Nanobody variants against a Peptidase A2 domain

The binder covers a patch of strands and a neighboring loop on the Peptidase A2 domain-containing protein from a Rhodothermaceae bacterium. The strands offer several nonpolar side chains, while the loop is rich in serine and asparagine. All structures and outcomes here are predictions from a structural model, unverified by experiment.

Target sequence: MPSFESTIQNNQPLLTVQVSIPNSNLPNSSAGFVALLDTGAQLTSLSPKVPQTLGLMQIGTGTIVPASGQHINVPKFHVRIDIPIATNVQLKGGGQYQSAYLQGKDMDVFQLPFQPPNYDVLLGMDFISLFHITLFRGRFILSN

Starting nanobody: EVQLVESGGGLVQAGGSLRLSCVASGITISNKFMAWYRQPPGNERDWVATILLPFKAYADSVKGRFTVSRDNAKNTLYLQMNSLEPEDTATYYCWDYSRDIWGQGTLVTVSS

Computed backbone of the complex, before any changes:
């Protein structure tokens, strides 16, 4: 089964994702970032470091409502976000081939108004719902 | 100009070890999805290993013997190959997944 698997550290399921500018051949139009898997978030967000690193073009604004209750306008970007997946395909005639690839989607995301201390991508349910999720005994698995 | 250059190939006896290097220029490869492939003589390219730290994955044929790693200060990807077998004889290539850029390859020959 194609999957990504890792351990949960300090009660945080962290992984590296690749964030990229969709359909770009420019040098350094993609990079890996630490992401937090957050099933309690509806929407995926980026720390300010991500747009700065990739030179992302703002496509609009969104509104977030922090605990203070004040609406905050934040930048919106269009990106591709992928996780690494390993697979093993059985061929007709008894052979197999193996590969690893990136799996994800193009999506609109908001910039967080602060820099989180230990991640740069907050993966919400708008991304996570692409996968089957297993949380078990200090491990997590995202699978197709 | 983006370029990947492999080195470290050569002739080695079965059971021996080699370390391959892939030096990148024109891009920064730290935390990028990178891979090693190999092409045995007269055959298609086969996947060997992938890295997007902390994620690493290996083909079953090399698992436990090969290790992919990188040195961010040198902008270099490595493949440590231990317990080499004649079936490991191939031209080894590094690959930048996002730009679909390959190096020229480095030849590894494992003699019995």
């Amino acid at each position: 089964m194609p999957s990504f698997e890792s351990t949960i550290q300090n009660n945080q399921p962290l992984l590296t994702v690749q964030v990229s500018i969709p359909n770009s051949n420019l040098p350094n139009s993609s990079a890996g970032f630490v992401a937090l898997l957050d099933t309690g978030a509806q929407l995926t967000s980026l720390s300010p470091k991500v747009p700065q690193t990739l030179g992302l073009m703002q496509i609009g604004t969104g509104t977030i409502v922090p605990a203070s209750g004040q609406h905050i306008n934040v930048p919106k970007f269009h990106v591709r976000i992928d996780i690494p997946i390993a697979t093993n395909v059985q061929l007709k005639g008894g052979g197999q081939y193996q590969s690893a690839y990136l799996q994800g989607k193009d999506m609109d995301v908001f910039q967080l108004p602060f820099q989180p201390p230990n991640y740069d991508v907050l993966l919400g349910m708008d991304f996570i719902s692409l996968f089957h999720i297993t949380l078990f005994r200090g491990r997590f698995i995202l699978s197709n | 100009e983006v370029q990947l250059v492999e080195s470290g190939g050569g002739l080695v006896q079965a059971g021996g070890s080699l370390r391959l290097s892939c030096v990148a220029s024109g891009i920064t490869i730290s935390n990028k999805f990178m891979a090693w492939y190999r092409q045995p003589p007269g055959n298609e390219r086969d996947w060997v290993a992938t890295i997007l730290l902390p994620f690493k994955a290996y083909a079953d044929s090399v698992k436990g013997r090969f290790t992919v790693s990188r040195d961010n200060a040198k902008n270099t990807l490595y493949l440590q190959m231990n317990s080499l077998e004649p079936e490991d004889t191939a031209t080894y290539y590094c690959w930048d997944y996002s730009r679909d850029i390959w190096g020229q390859g480095t030849l590894v020959t494992v003699s019995s």

Numbering runs sequentially along each chain, not by an antibody scheme. Substitutions are always in the binder. Each variant is made from and compared with the reference, the best design so far.

The first variant changes K to H at position 32, P to L at 54 and R to N at 99. K32 hydrogen-bonds to target S30, P54 grazes target T16, and R99 bonds to the target backbone at N25 and L26. The set is predicted to stabilize the complex and becomes the reference. N99 rests on target P27 and bonds to its backbone, while H32 and L54 make only light contact. Binder N31 and L52 gain packing, which may outweigh the backbone hydrogen bonds lost by binder F33 and L53, but no single substitution can be credited.

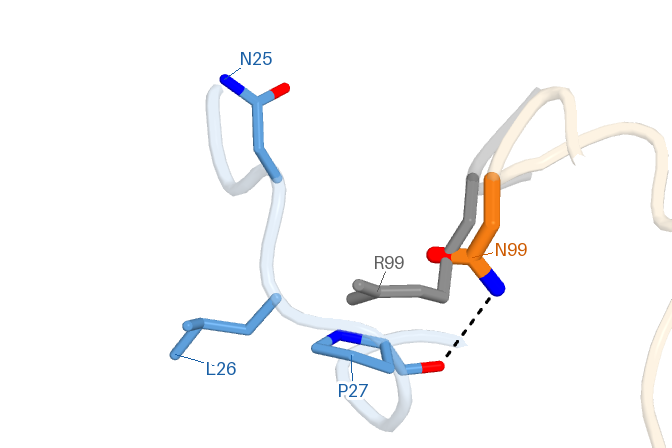
R to N at position 99 beside target N25, L26 and P27, with the old side chain gray, the new one orange and target residues blue. The close-ups each come from a single predicted structure, whose polar contacts are dashed; some don't hold up in repeat predictions, and the text doesn't count them.

Next come T to Y at position 28, L to H at 53 and Y to F at 97. T28 has a backbone hydrogen bond with target N28, L53 lies against target T16 and G32 to V34, and Y97 against target Y101 and L102. This is a far poorer predicted binder, with no reliable placement on the target. Polar histidine may suit the leucine's site badly, though the effects cannot be separated.

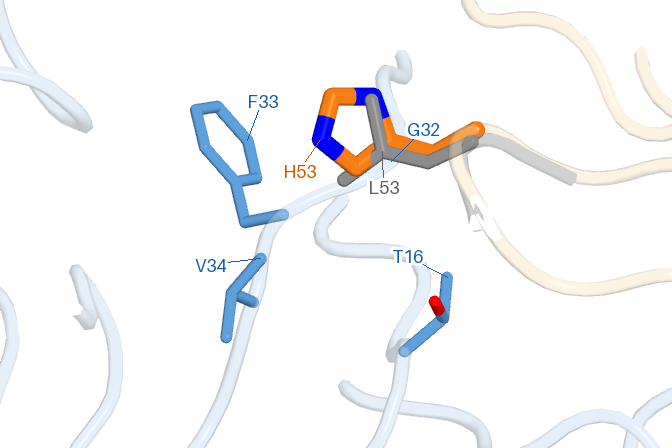
L to H at position 53, with target T16, G32, F33 and V34.

L to M at position 52 replaces a CDR2 leucine nestled among target T16, Q18, G32 and P84. It is predicted to destabilize the complex greatly, leaving the binding geometry uncertain. Methionine is also hydrophobic, so the site probably depends on leucine's branched shape.

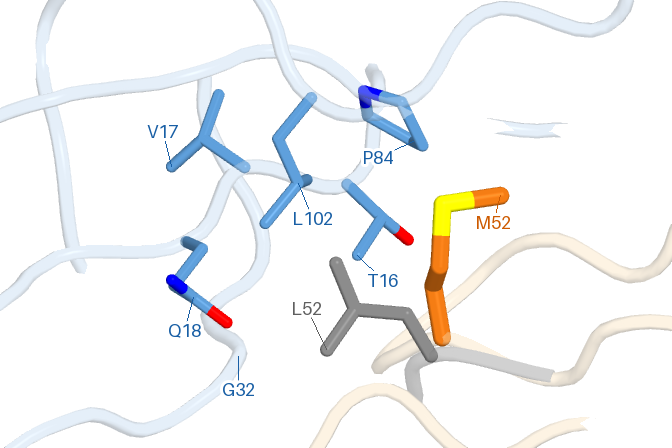
L to M at position 52, overlaid on the reference near target T16, Q18, G32 and P84.

Another variant combines T to I at position 50, L to V at 52 and L to A at 53. T50 touches target A100, and both leucines meet target T16 and G32. Predicted binding is far poorer, and no dependable arrangement emerges. Shortening the leucines plausibly leaves gaps against the strands.

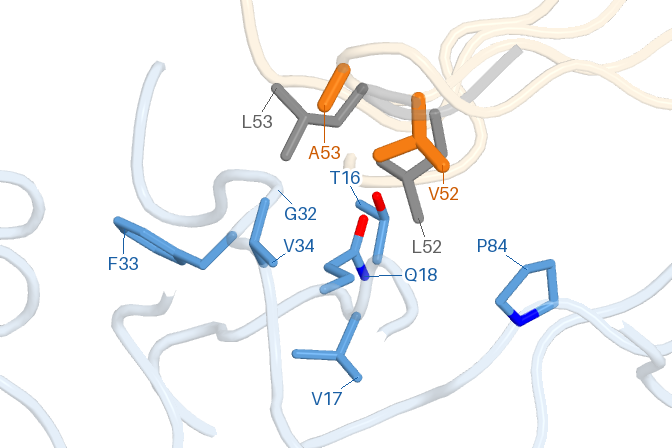
L to V at 52 and L to A at 53, with target T16, Q18, G32, V34 and P84.

H to K at position 32 restores the starting CDR1 residue where histidine only brushes target P27, N28 and S30. The result is a better predicted binder and the new reference. Lysine lies along target N28 and S30 and hydrogen-bonds to the S30 backbone, probably because its long, flexible chain reaches the loop more easily.

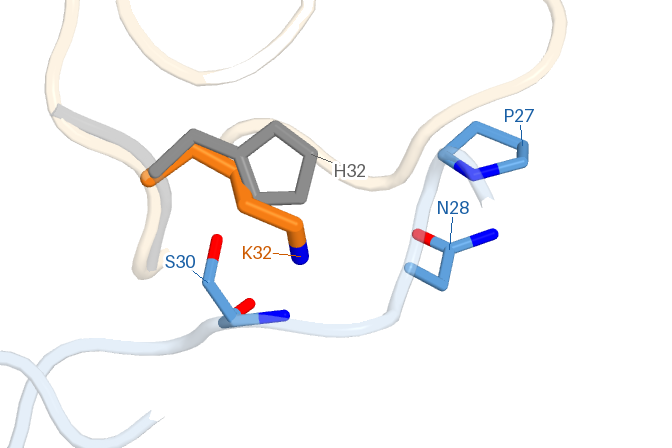
H to K at position 32, with target P27, N28 and S30.

I to L at position 27 comes with N to G at 31 and F to S at 55. I27 contacts target P27, N31 rests on target A31 and pairs backbones with G32, and F55 covers target F4, T16 and P84. The model predicts strong destabilization. G31 keeps the backbone bond, but L27 and S55 hardly reach the target. Lost nonpolar packing, including the ring at 55, is a likely cause.

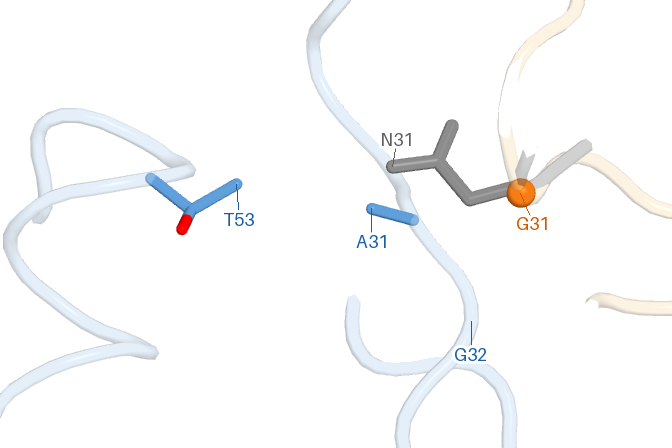
N to G at position 31, with target A31, G32 and T53.

The next substitutions are I to R at position 27, Y to D at 97 and S to D at 98. I27 meets target P27, Y97 lies on target Y101 and L102 and bonds to the latter's backbone, and S98 bonds to target Q18 and S30. A much poorer predicted binder results. R27 and D97 make only glancing contact, and D98 keeps just the S30 bond. Charged groups seem ill suited to replace packing against proline, tyrosine and leucine.

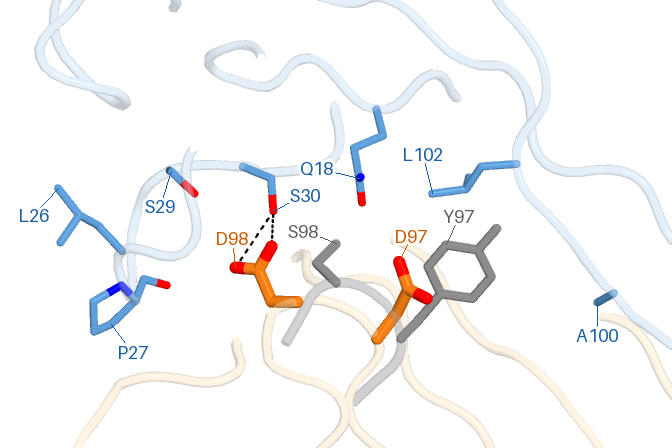
Y to D at 97 and S to D at 98, with target Q18, S30 and L102.

F to Y at position 33 is tried with F to L at 55 and S to T at 98. Binder F33 sits against target A100, Y101 and L102, F55 against target F4, T16 and P84, and S98 bonds to target Q18 and S30. The complex is predicted to be far less stable, and its structure is unresolved. An added hydroxyl at 33 or the missing ring at 55 could disturb the nonpolar fit.

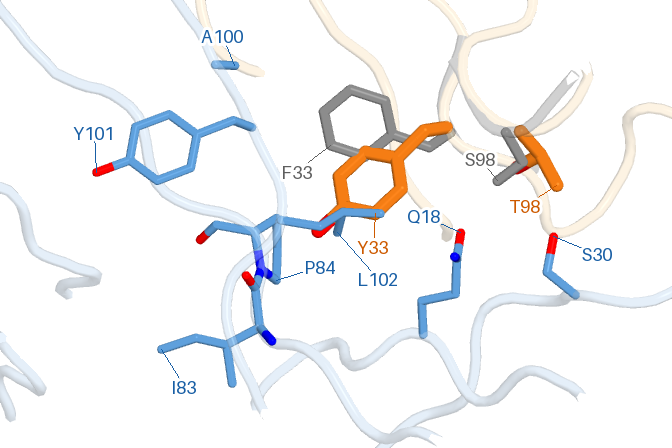
F to Y at 33 and S to T at 98, overlaid on the reference near target Q18, S30, P84 and L102.

T to N at position 28, S to L at 98 and N to R at 99 follow. All three old residues make hydrogen bonds: T28 with target N28, S98 with target Q18 and S30, and N99 with target P27. Together the substitutions are predicted to stabilize the complex, and they are carried forward. Binder N28 has no lasting contact and L98 only faint ones, but R99 lies against target N25 and P27 and bonds to S30 and the L26 backbone. Arginine's reach and multiple donors may explain the gain, although this variant does not isolate it.

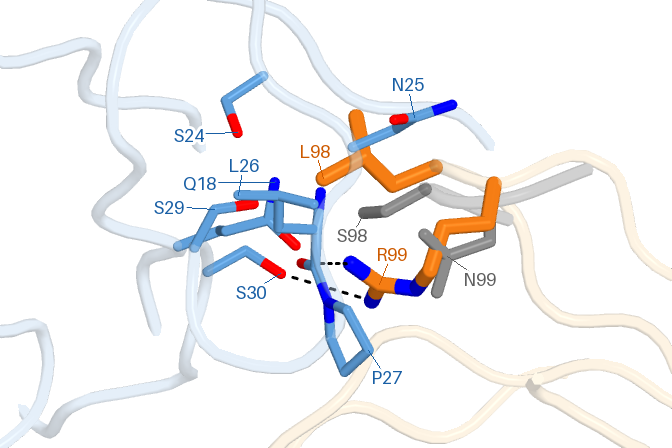
S to L at 98 and N to R at 99, with target Q18, N25, L26, P27 and S30.

L to V at position 53 joins F to I at 55 and R to L at 99. L53 covers target G32 and F33, F55 covers target F4, T16 and P84, and R99 holds the loop. This variant is a far poorer predicted binder and cannot be placed with confidence. Leucine cannot supply arginine's side-chain hydrogen bonds, and the smaller CDR2 residues may pack less well.

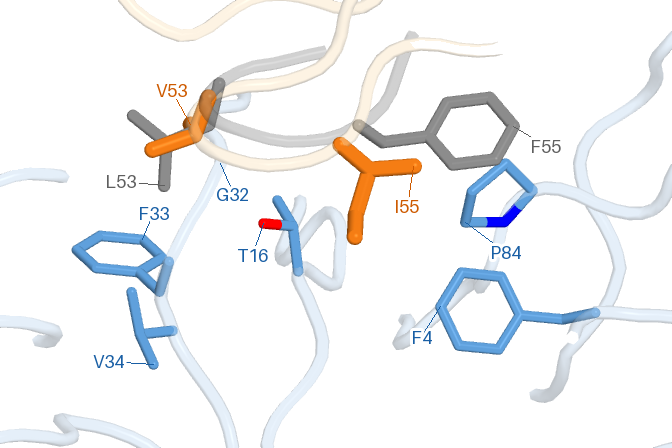
L to V at 53 and F to I at 55, with target F4, T16, G32, F33 and P84.

Then come N to T at position 28, L to G at 53 and L to S at 98. Of the old residues, only L53 makes firm contact, with target G32 and F33. A large destabilization is predicted. T28 and S98 regain hydrogen bonds to target N28 and Q18, but G53 merely skims target T16, and binder N31, K32 and L52 each lose a packing contact. Since earlier references carry T28 and S98, glycine is the likeliest cause.

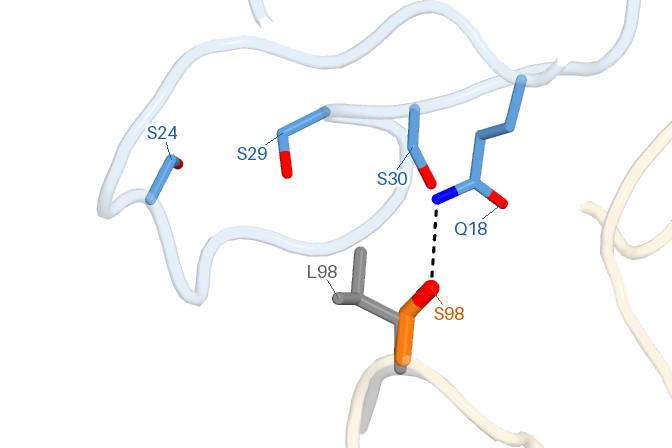
L to S at position 98, with target Q18, S24, S29 and S30.

F to L at position 33, F to I at 55 and R to S at 99 replace both rings touching target P84 and the arginine on the loop. Predicted binding falls sharply, with no trustworthy model of the complex. The smaller side chains probably cannot span the same surfaces.

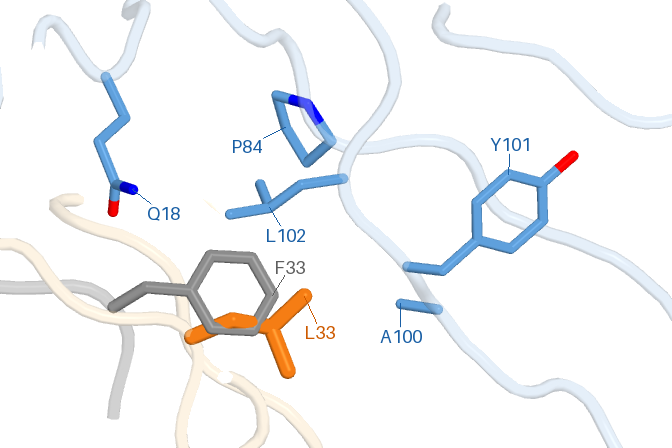
F to L at position 33, with target P84, A100, Y101 and L102.

L to H at position 54 alters a residue that grazes target T16 and V34. Predicted stability is essentially unchanged, and the reference stays. Histidine touches the same pair just as lightly, suggesting that this side chain contributes little directly.

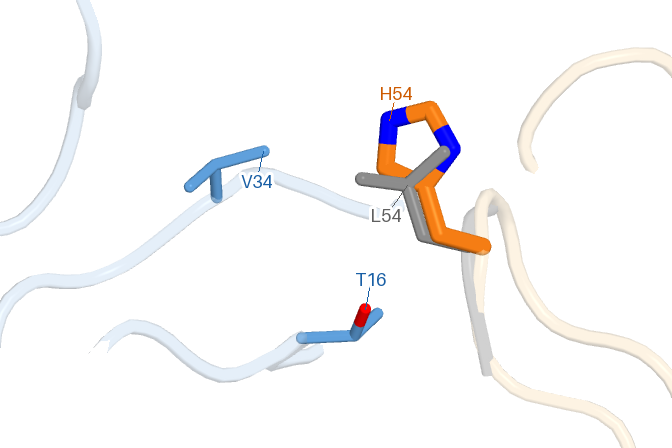
L to H at position 54, with target T16 and V34.

R to K at position 99 keeps the charge of a CDR3 residue contacting target N25, L26, P27 and S30. The variant is a poorer predicted binder. Lysine bonds to the target backbone at N25 and L26 and still meets P27, but the S30 bond disappears, as does binder K32's packing there. Arginine's broad guanidinium group appears to offer more than charge alone.

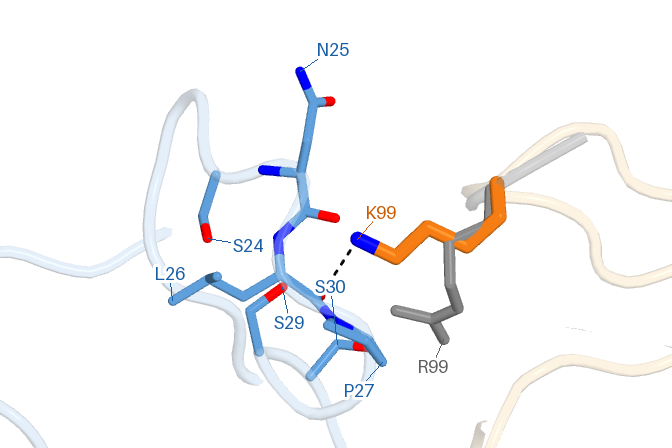
R to K at position 99, with target N25, L26, P27 and S30.

N to L at position 31 accompanies F to I at 33 and Y to R at 97. N31 adjoins target A31 and G32, while both aromatics press on target Y101 and L102. The set is predicted to destabilize the complex severely, and no clear binding mode remains. Removing both rings plausibly undoes their shared packing.

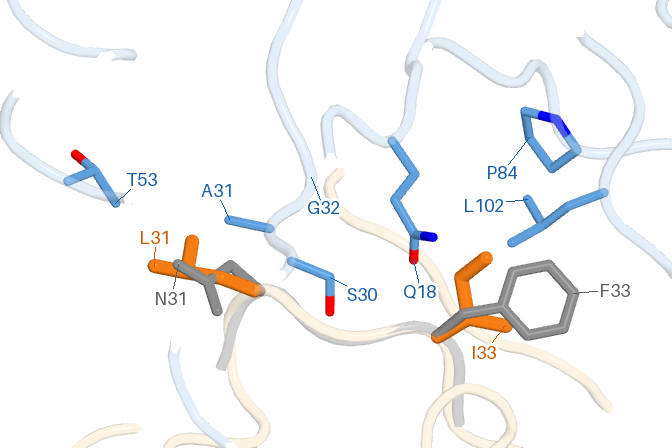
N to L at 31 and F to I at 33, overlaid on the reference near target A31, G32, P84 and L102.

G to E at position 26 is combined with T to H at 50 and L to F at 52. G26 brushes target P27, T50 meets target A100, and L52 fits among target T16, Q18, G32 and P84. The outcome is a much poorer predicted binder of uncertain orientation. The larger side chains may not match the shape of the strand surface.

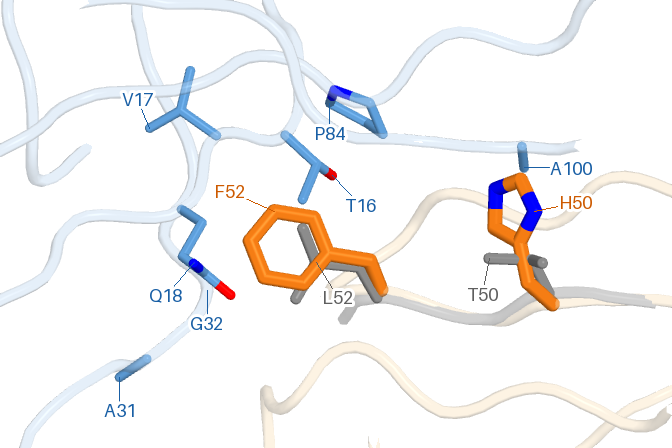
T to H at 50 and L to F at 52, overlaid on the reference near target T16, Q18, P84 and A100.

The best design differs from the start by T to N at position 28, P to L at 54 and S to L at 98. It is a far better predicted binder, with a confidently modelled interface. These three residues touch the target lightly at most, so their contacts do not explain the gain.

Final sequence: EVQLVESGGGLVQAGGSLRLSCVASGINISNKFMAWYRQPPGNERDWVATILLLFKAYADSVKGRFTVSRDNAKNTLYLQMNSLEPEDTATYYCWDYLRDIWGQGTLVTVSS

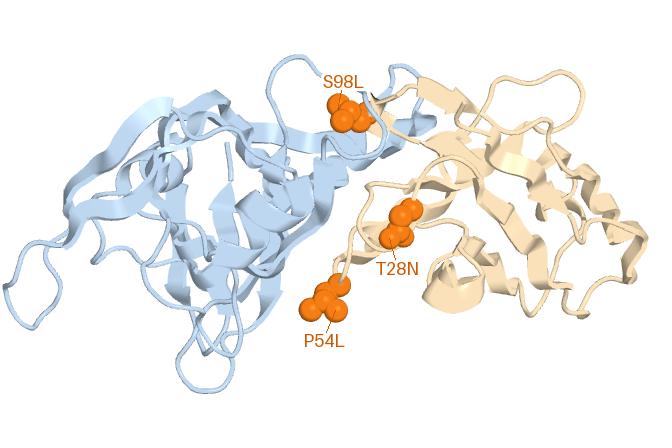
The final complex, with the target pale blue, the binder pale orange and side chains that differ from the start as orange spheres.

For this target, the predictions favor closely fitted hydrophobic side chains over the strands: binder F33 and Y97 against target Y101 and L102, F55 against target F4 and P84, and leucines at 52 and 53 near target G32. Among these, only L52 is tested alone, and even methionine is a poor replacement. At the loop, they favor long hydrogen-bond donors, with lysine over histidine at 32 and arginine over lysine at 99. Binder N31 pairs with the target backbone, and framework W47 and D60, never varied, contact the strand around target Q98. Position 54 accepts leucine or histidine. The predictions argue against shrinking the aromatics, reshaping the leucines at 52 and 53, or putting charge in place of nonpolar packing.